# Substitutions in a minibinder against outer membrane protein W

Target, outer membrane protein W: MKTKLSIALLTSLLALSPAAHANFSVNVGAINVNPDSTSSPINENSALGLNPGSDTQLGITVDYAFNEQWVLELIAATPFSHDINGAGGLAGNKIANIKHLPPSLVAQYHFLDSSYAFRPFVGVGVNYTTFFDEQPSQALKTVLGTDDVEVKLDDSFGFVAQVGANYKIDEKWGLHAMVSIMDIETDATVYADGAQALTSTVKIDPIVAMFGVKYSF

Starting binder, 93 residues: SIYERQVEEHLDMAEEVERERRELRRELREADDDDEEERRRLERRLFDVESGLGLMLLRGSAYFMPLRRLGLGGEPETRRLYRRYMRIVARVQ

In silico complex, binder last:
Amino acid sequence: MKTKLSIALLTSLLALSPAAHANFSVNVGAINVNPDSTSSPINENSALGLNPGSDTQLGITVDYAFNEQWVLELIAATPFSHDINGAGGLAGNKIANIKHLPPSLVAQYHFLDSSYAFRPFVGVGVNYTTFFDEQPSQALKTVLGTDDVEVKLDDSFGFVAQVGANYKIDEKWGLHAMVSIMDIETDATVYADGAQALTSTVKIDPIVAMFGVKYSF
Amino acid sequence: SIYERQVEEHLDMAEEVERERRELRRELREADDDDEEERRRLERRLFDVESGLGLMLLRGSAYFMPLRRLGLGGEPETRRLYRRYMRIVARVQ
């Protein structure tokens, strides 16, 4: 459901009028979300923590240039899947797997001008992250003594800071690279037989890196 | 209550596992530096014990979470069990 909505939004933006196409470009490539390895306590117990793993997916951006310097970028990806591992006293235990979509909207300033092939940029923006398909591990079910375990993560809204560069190959094709830090934090709740059993505020706060191919319309 | 008895039995088991953890840590510190096979065996055993203790403490955390949210954690016996639980947690850190 949520993946279809994100794809539909990107498809609609690409269907804009021919005149608007002259200012549009798209980047497609690999995007990696590498969460901060800082542990997040469970039930406020600092000895028991969570440490999300990293994931790499297909990344797609839609970029609109207002002028040679200012660009608005919508960042999207196929759903990320992260194993949520125990940290601290829980090390060596897998607790859950979760999926998420972290669409981001970034305003960028591009240095130099179009006469240069290599153009670095900086950007700031916002991220909205929604989580889904939360799958509790067997260890978690065994510990809680039931198969009726539900993991829920709240949506996250946060800020993005980005640096990157584009390399122009010709009028249509180029290379794109970026690194971002994103403020992503979620309240996770584990239900056992319908009752709250565990809570954690999980700080993901990832470094996000993308490398791809740019196509300019 | 039956609930408090279950929690106490769980803490008894967790303390026993934590004692085994401390003994394995001591054995590892005392192991012959040249006997790498014994050191690896102790390290594997210690990892297993610590992982299991972690899950026992996770279960213990779940015992207390509903009571604290409902304000029932003020009972004297519940406070005693919670303090006992937190002492085990402190040793694991």

The site on the target combined a hydrophobic patch (I42, L48, L90, I95, L140, V143, L144, L198) with a polar loop stretch, N43 to S46, and another loop around G92 and N93. The binder met it mainly through helix 2, with further contacts from helix 3 and the C-terminus.

All structures and binding changes were computed, not measured. Each mutant was made from the best design so far, called the incumbent.

## 1. L55V and P66V

Consider L55V with P66V, in helix 2, where L55 lay against target N93 and V143 and P66 grazed target Q196. Predicted affinity fell relative to the starting design, which stayed the incumbent. The mutant could not be placed reliably, so no contacts explained the loss.

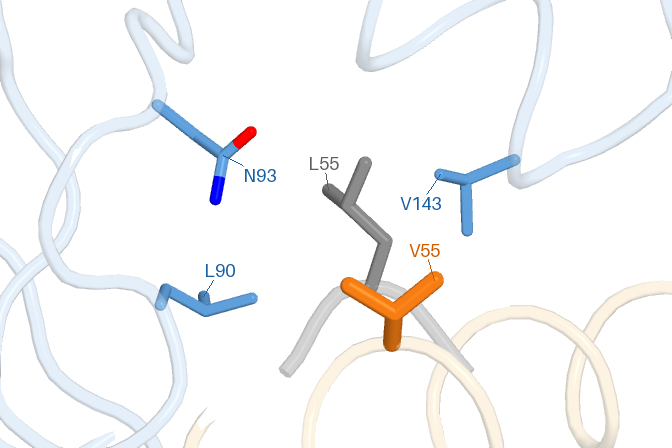
L55V, with the old side chain gray, the new one orange, and target L90, N93 and V143 blue. Each close-up shows one of several predicted models, with close polar atoms joined by dashes; only those that persist from model to model count as bonds in the text.

## 2. L58A

L58A shortened a helix 2 leucine nestled among target I42, L90, V143 and L198. The effect on modelled binding was detrimental. No dependable pose emerged; alanine's methyl group probably left much of this hydrophobic pocket empty.

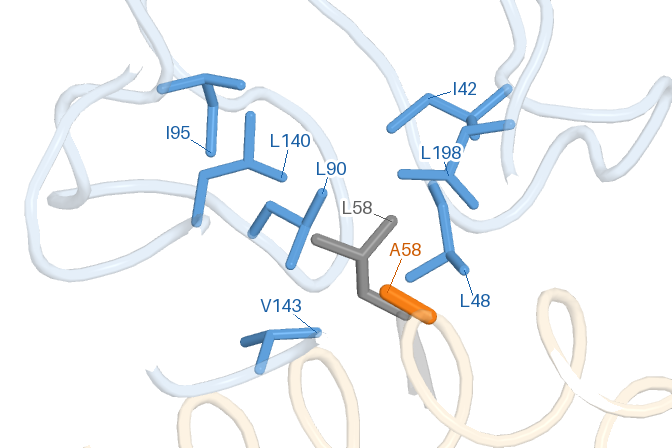
L58A among target I42, L90, V143 and L198.

## 3. L55V

L55V alone changed the leucine touching target N93 and V143. Versus the incumbent, it was predicted to bind worse. Its placement was uncertain, but the loss did not require P66V. Valine, shorter and branched next to the backbone, may have lacked reach or suited the helix poorly.

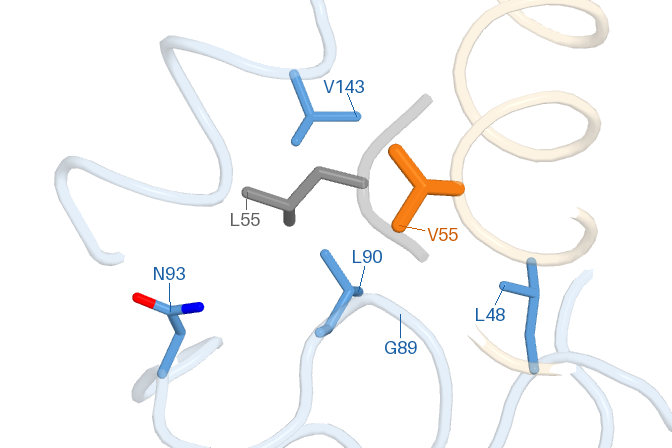
L55V near target L90, N93 and V143.

## 4. S51P

S51P replaced a helix 2 serine that hydrogen-bonded to the backbone of target A91 and, through its own backbone, to target N93. Introducing it raised predicted binding, and the mutant became the incumbent.

P51 kept the N93 bond and traded the A91 bond for packing against target G92. Its rigid ring may have fitted that loop better. The gain came although binder M65 lost contact with target N43, and binder Y85 and V89 with target N45.

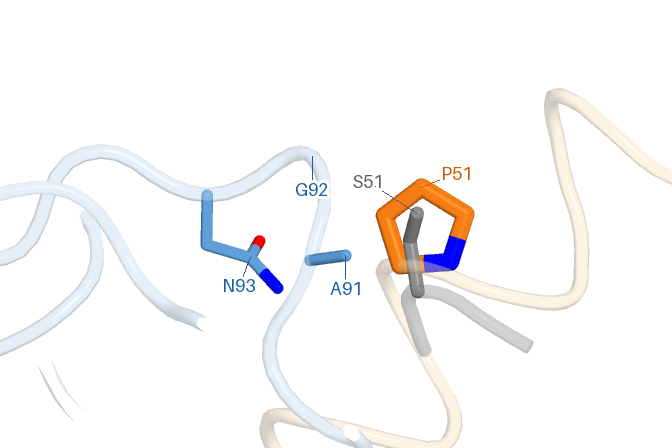
S51P beside target A91, G92 and N93.

## 5. S61A and V89S

S61A removed a helix 2 hydroxyl bonded to target N43, while V89S replaced a helix 3 valine resting on target A47. For this pair, computed binding improved greatly, and both were carried forward.

A61 packed against target N43 and made a backbone hydrogen bond to it. Binder S89 and Y85 both hydrogen-bonded to target N45, while binder L57 left target L48. A small hydroxyl at 89 plausibly suited the asparagine's amide, though this mutant did not separate the two substitutions.

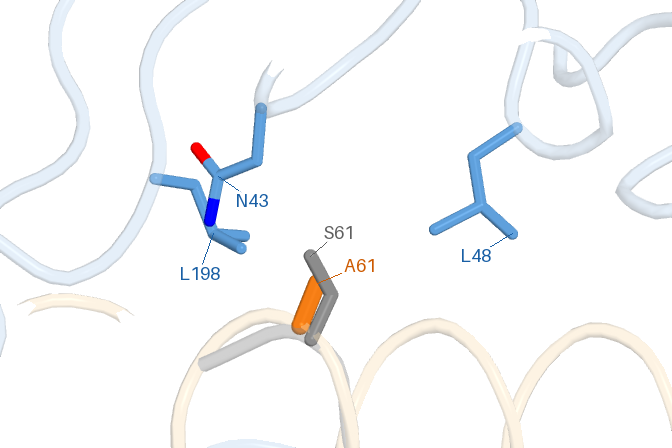
S61A with target N43, L48 and L198.

## 6. E27Q, Y63Q and P66A

Consider E27Q in helix 1 with Y63Q and P66A in helix 2, all at positions without lasting target contact. Predicted affinity rose, and all three joined the incumbent.

The new residues made no stable contact either, but binder R69 exchanged a hydrogen bond to target Q196 for packing against target A195. Removing a proline may have steadied helix 2, but the contacts left the cause open.

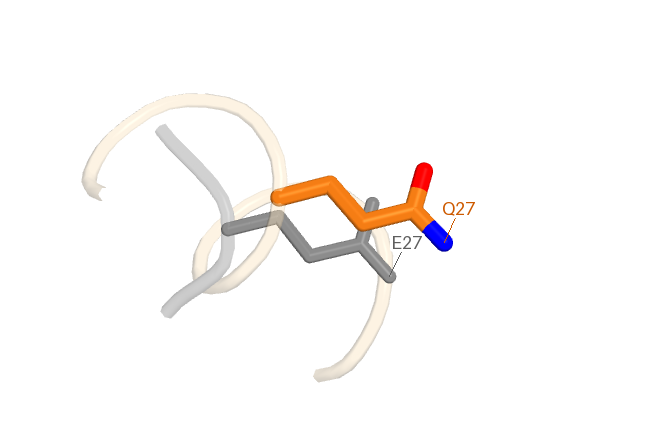
E27Q, with no target residue near enough to draw.

## 7. L58I and A61M

L58I altered the leucine seated among target I42, L90, V143 and L198, and A61M enlarged the alanine against target N43. Their effect on predicted binding was unfavorable.

I58 kept target L90 and V143 and reached L48, but lost I42 and L198. M61 touched target N43, N45 and L198 without the backbone hydrogen bond. Either altered branching at 58 or bulk at 61 could have disturbed the fit.

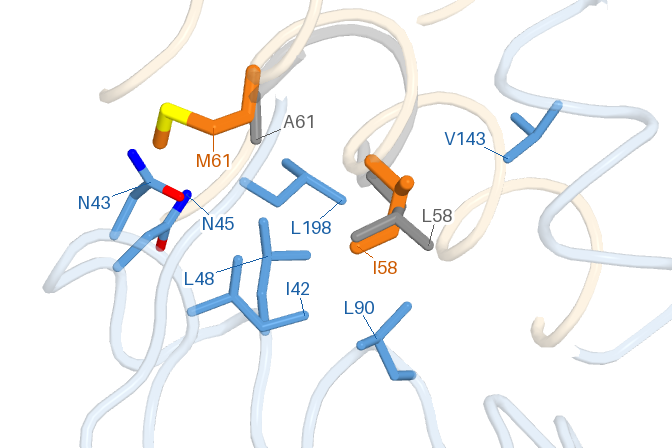
L58I and A61M with target I42, N43, N45, L48, L90, V143 and L198.

## 8. L58M and R59M

L58M and R59M replaced the pocket leucine and its neighbor, which leaned on target V143. Versus the incumbent, the mutant bound worse in the prediction.

M58 kept target L90, V143 and L198 and added I95 and L140, but lost I42; M59 still touched V143. Flexible methionine may have filled the pocket less snugly, although R59M could also have contributed.

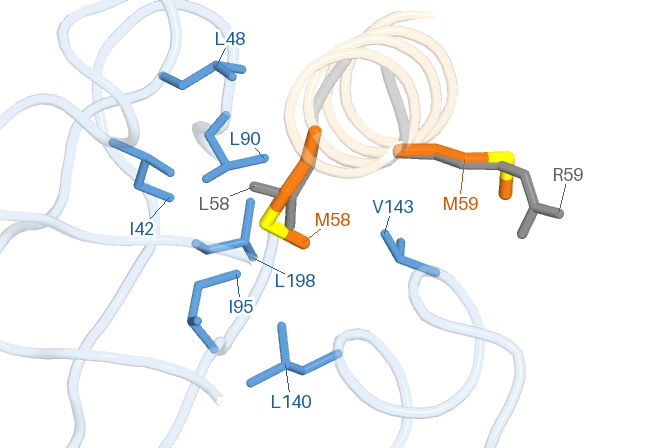
L58M and R59M with target I42, L90, I95, L140, V143 and L198.

## 9. L58R and M65I

L58R changed the same pocket leucine, and M65I a helix 2 methionine lying on target A197. Introducing them lowered predicted binding sharply. No reliable pose was found. Burying a charge among hydrophobic side chains was a likely cost, with the share of M65I unknown.

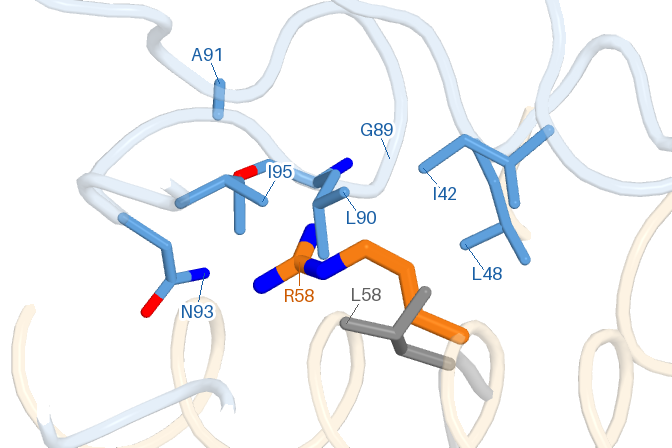
L58R laid onto the earlier design's pose, near target I42, L48, L90 and I95.

## 10. L57Y, A62R and M86I

L57Y and A62R replaced helix 2 residues in light contact, L57 with target L48 and A62 with target N43, L144, A197 and L198. M86I changed a helix 3 residue against target N45. Here, computed binding worsened greatly. The arrangement of the complex was uncertain; arginine may have been too large for position 62, but no substitution was isolated.

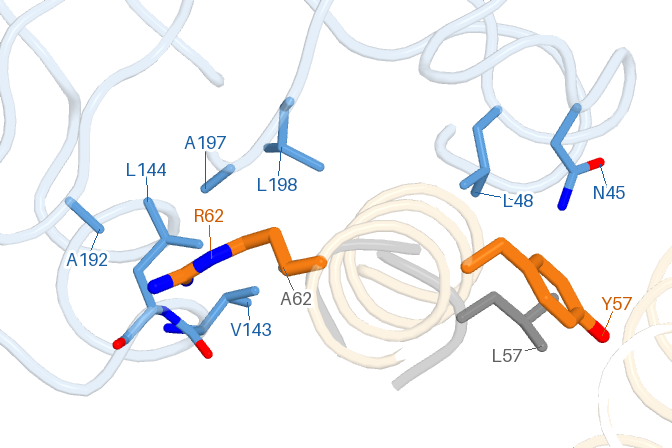
A62R and L57Y laid onto the earlier design's pose, near target L48, L144, A197 and L198.

## 11. R59M and M65W

Consider R59M with M65W, at residues touching target V143 and A197, respectively. Predicted affinity dropped far below the incumbent's.

The binder adopted a different pose, with M59 against target F118, G164 and A165, and W65 lacking any consistent contact. The bulky indole possibly did not fit the original interface.

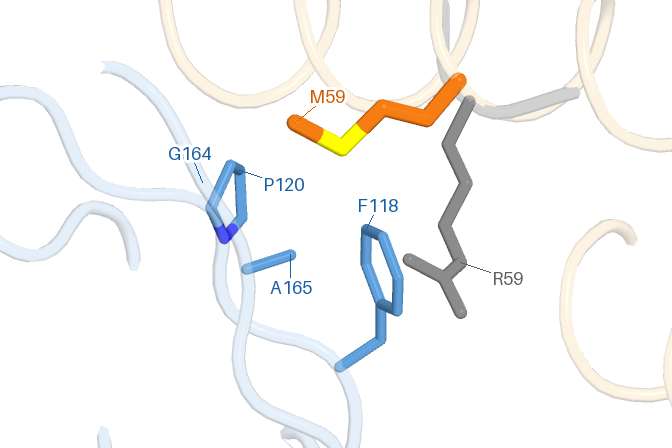
R59M with the old binder laid onto the new pose, near target F118, G164 and A165.

## 12. P51A and L55V

P51A replaced the proline against target G92 and N93, and L55V the leucine spanning target N93, A139 and V143. The effect on modelled binding was strongly detrimental.

A51 kept the backbone bond to target N93 but lost G92, which binder F47 now touched. V55 reached only target V143. Both smaller residues gave up packing, which probably accounted for the loss.

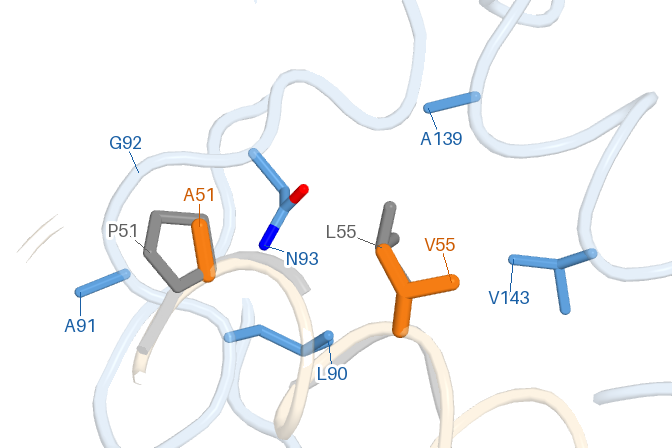
L55V and P51A with target G92, N93, A139 and V143.

## 13. R59K, Q63M and R68K

R59K, Q63M and R68K all fell in helix 2; of the old residues, only R59 held a steady contact, with target V143. The mutant was predicted to bind about as well as the incumbent, which was retained.

K59 still touched V143, while M63 and K68 stayed largely free. Lysine's aliphatic stem presumably served as well as arginine's.

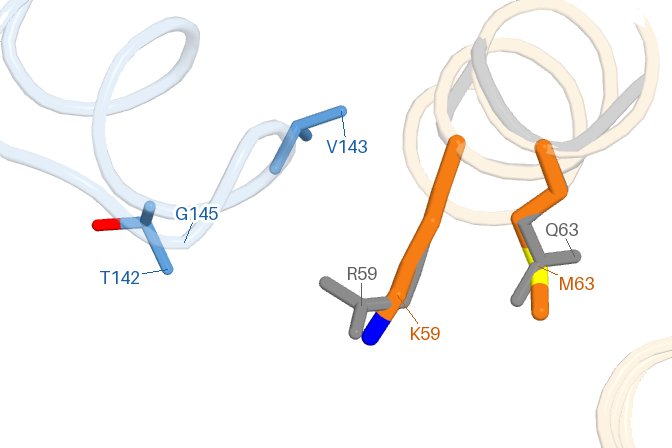
R59K and Q63M near target T142, V143 and G145.

## 14. S89V

S89V restored the starting valine where serine had hydrogen-bonded to target N45. Introducing it lowered predicted binding.

V89 packed against target N45 and A47 without that bond. Binder A61 also lost its packing with target N43, while binder A62 gained packing with target L198. This single reversion supported a contribution from the S89 hydroxyl.

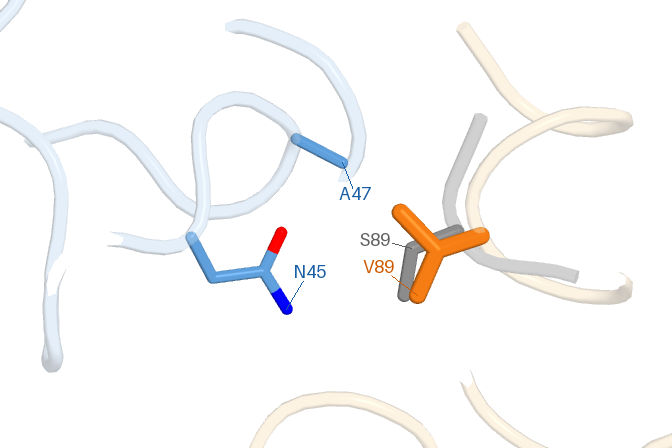
S89V beside target N45 and A47.

## 15. A62V, Y85H and S89H

A62V enlarged the alanine skimming target N43, L144, A197 and L198, while Y85H and S89H replaced both hydrogen-bond partners of target N45. For this combination, computed binding was far worse.

V62 packed against target L144 and L198, H85 only brushed target N45, and H89 lay against target N45, A47 and L48. Binder A61 lost target N43, and binder R69 lost target A195. The added packing apparently could not replace the hydrogen bonds to the polar loop.

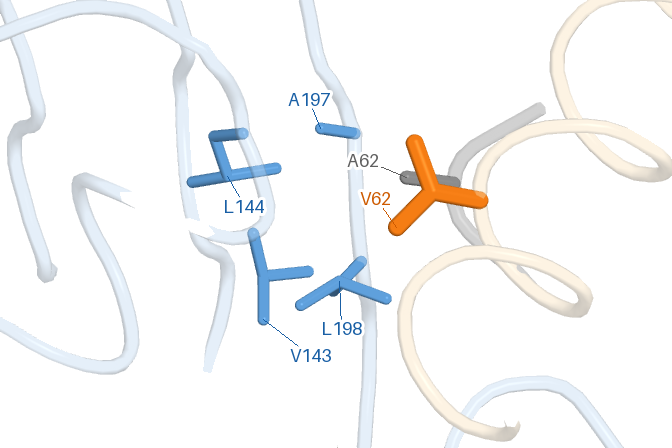
A62V with target V143, L144, A197 and L198.

## 16. L55R and R59W

Consider L55R with R59W, where L55 touched target N93, A139 and V143, and R59 touched V143. Predicted affinity was essentially unchanged, and the incumbent stayed.

R55 lost target A139 but kept N93 and V143, adding a hydrogen bond to N93; W59 rested on V143. Set beside L55V, this suggested that reach mattered more than strict hydrophobicity at 55.

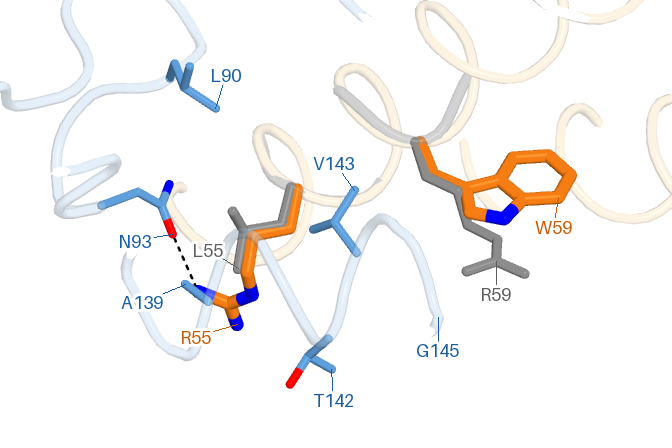
L55R and R59W with target N93, A139 and V143.

## 17. L55V and L58A

L55V and L58A shortened two leucines that together covered target I42, L90, N93, A139, V143 and L198. The effect on predicted binding was severely detrimental. The mutant had no trustworthy pose. Each substitution had hurt the starting design alone, and together they probably removed too much central packing.

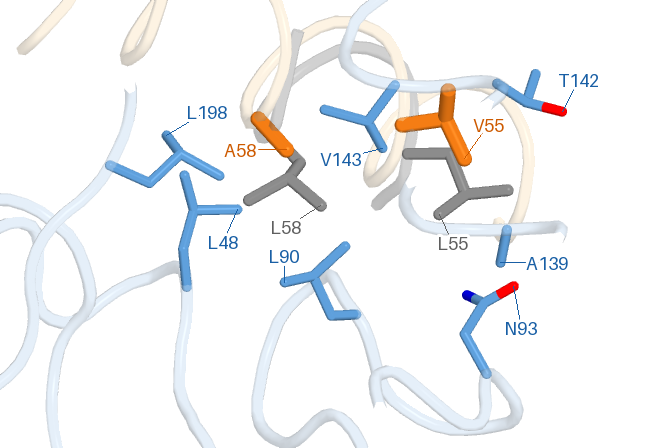
L58A and L55V with target L90, N93, A139, V143 and L198.

## The best design and what the predictions favored

The best design was mutant 6: SIYERQVEEHLDMAEEVERERRELRRQLREADDDDEEERRRLERRLFDVEPGLGLMLLRGAAQFMALRRLGLGGEPETRRLYRRYMRISARVQ

It carried E27Q, S51P, S61A, Y63Q, P66A and V89S, and was predicted to bind far better than the start, with a confidently modelled interface.

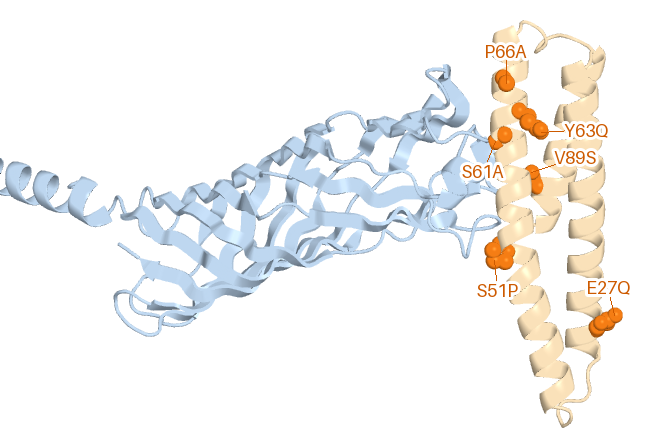
The final complex, with the target pale blue, the binder pale orange and side chains differing from the start as orange spheres.

At the hydrophobic patch, the predictions favored leucine at binder position 58, against target I42, L90, V143 and L198. Every mutant replacing it fared worse, although only alanine was tested alone. Position 55 suited a long side chain reaching target N93 and V143, and 51 suited proline against target G92. Position 59 was more permissive, accepting lysine or tryptophan in combination with other substitutions.

At the polar loop, they favored binder S89 and Y85 hydrogen-bonding to target N45, with a small A61 against target N43; of these, only S89 was tested separately. Binder M65 and R69 extended the interface along the target strand from A195 to A197.

The predictions argued against shortening binder L55 or L58 and against losing the hydroxyl at 89. Less certainly, since these came only in combinations, they disfavored charge at 58, larger residues at 61 or 62, and isoleucine or tryptophan at 65.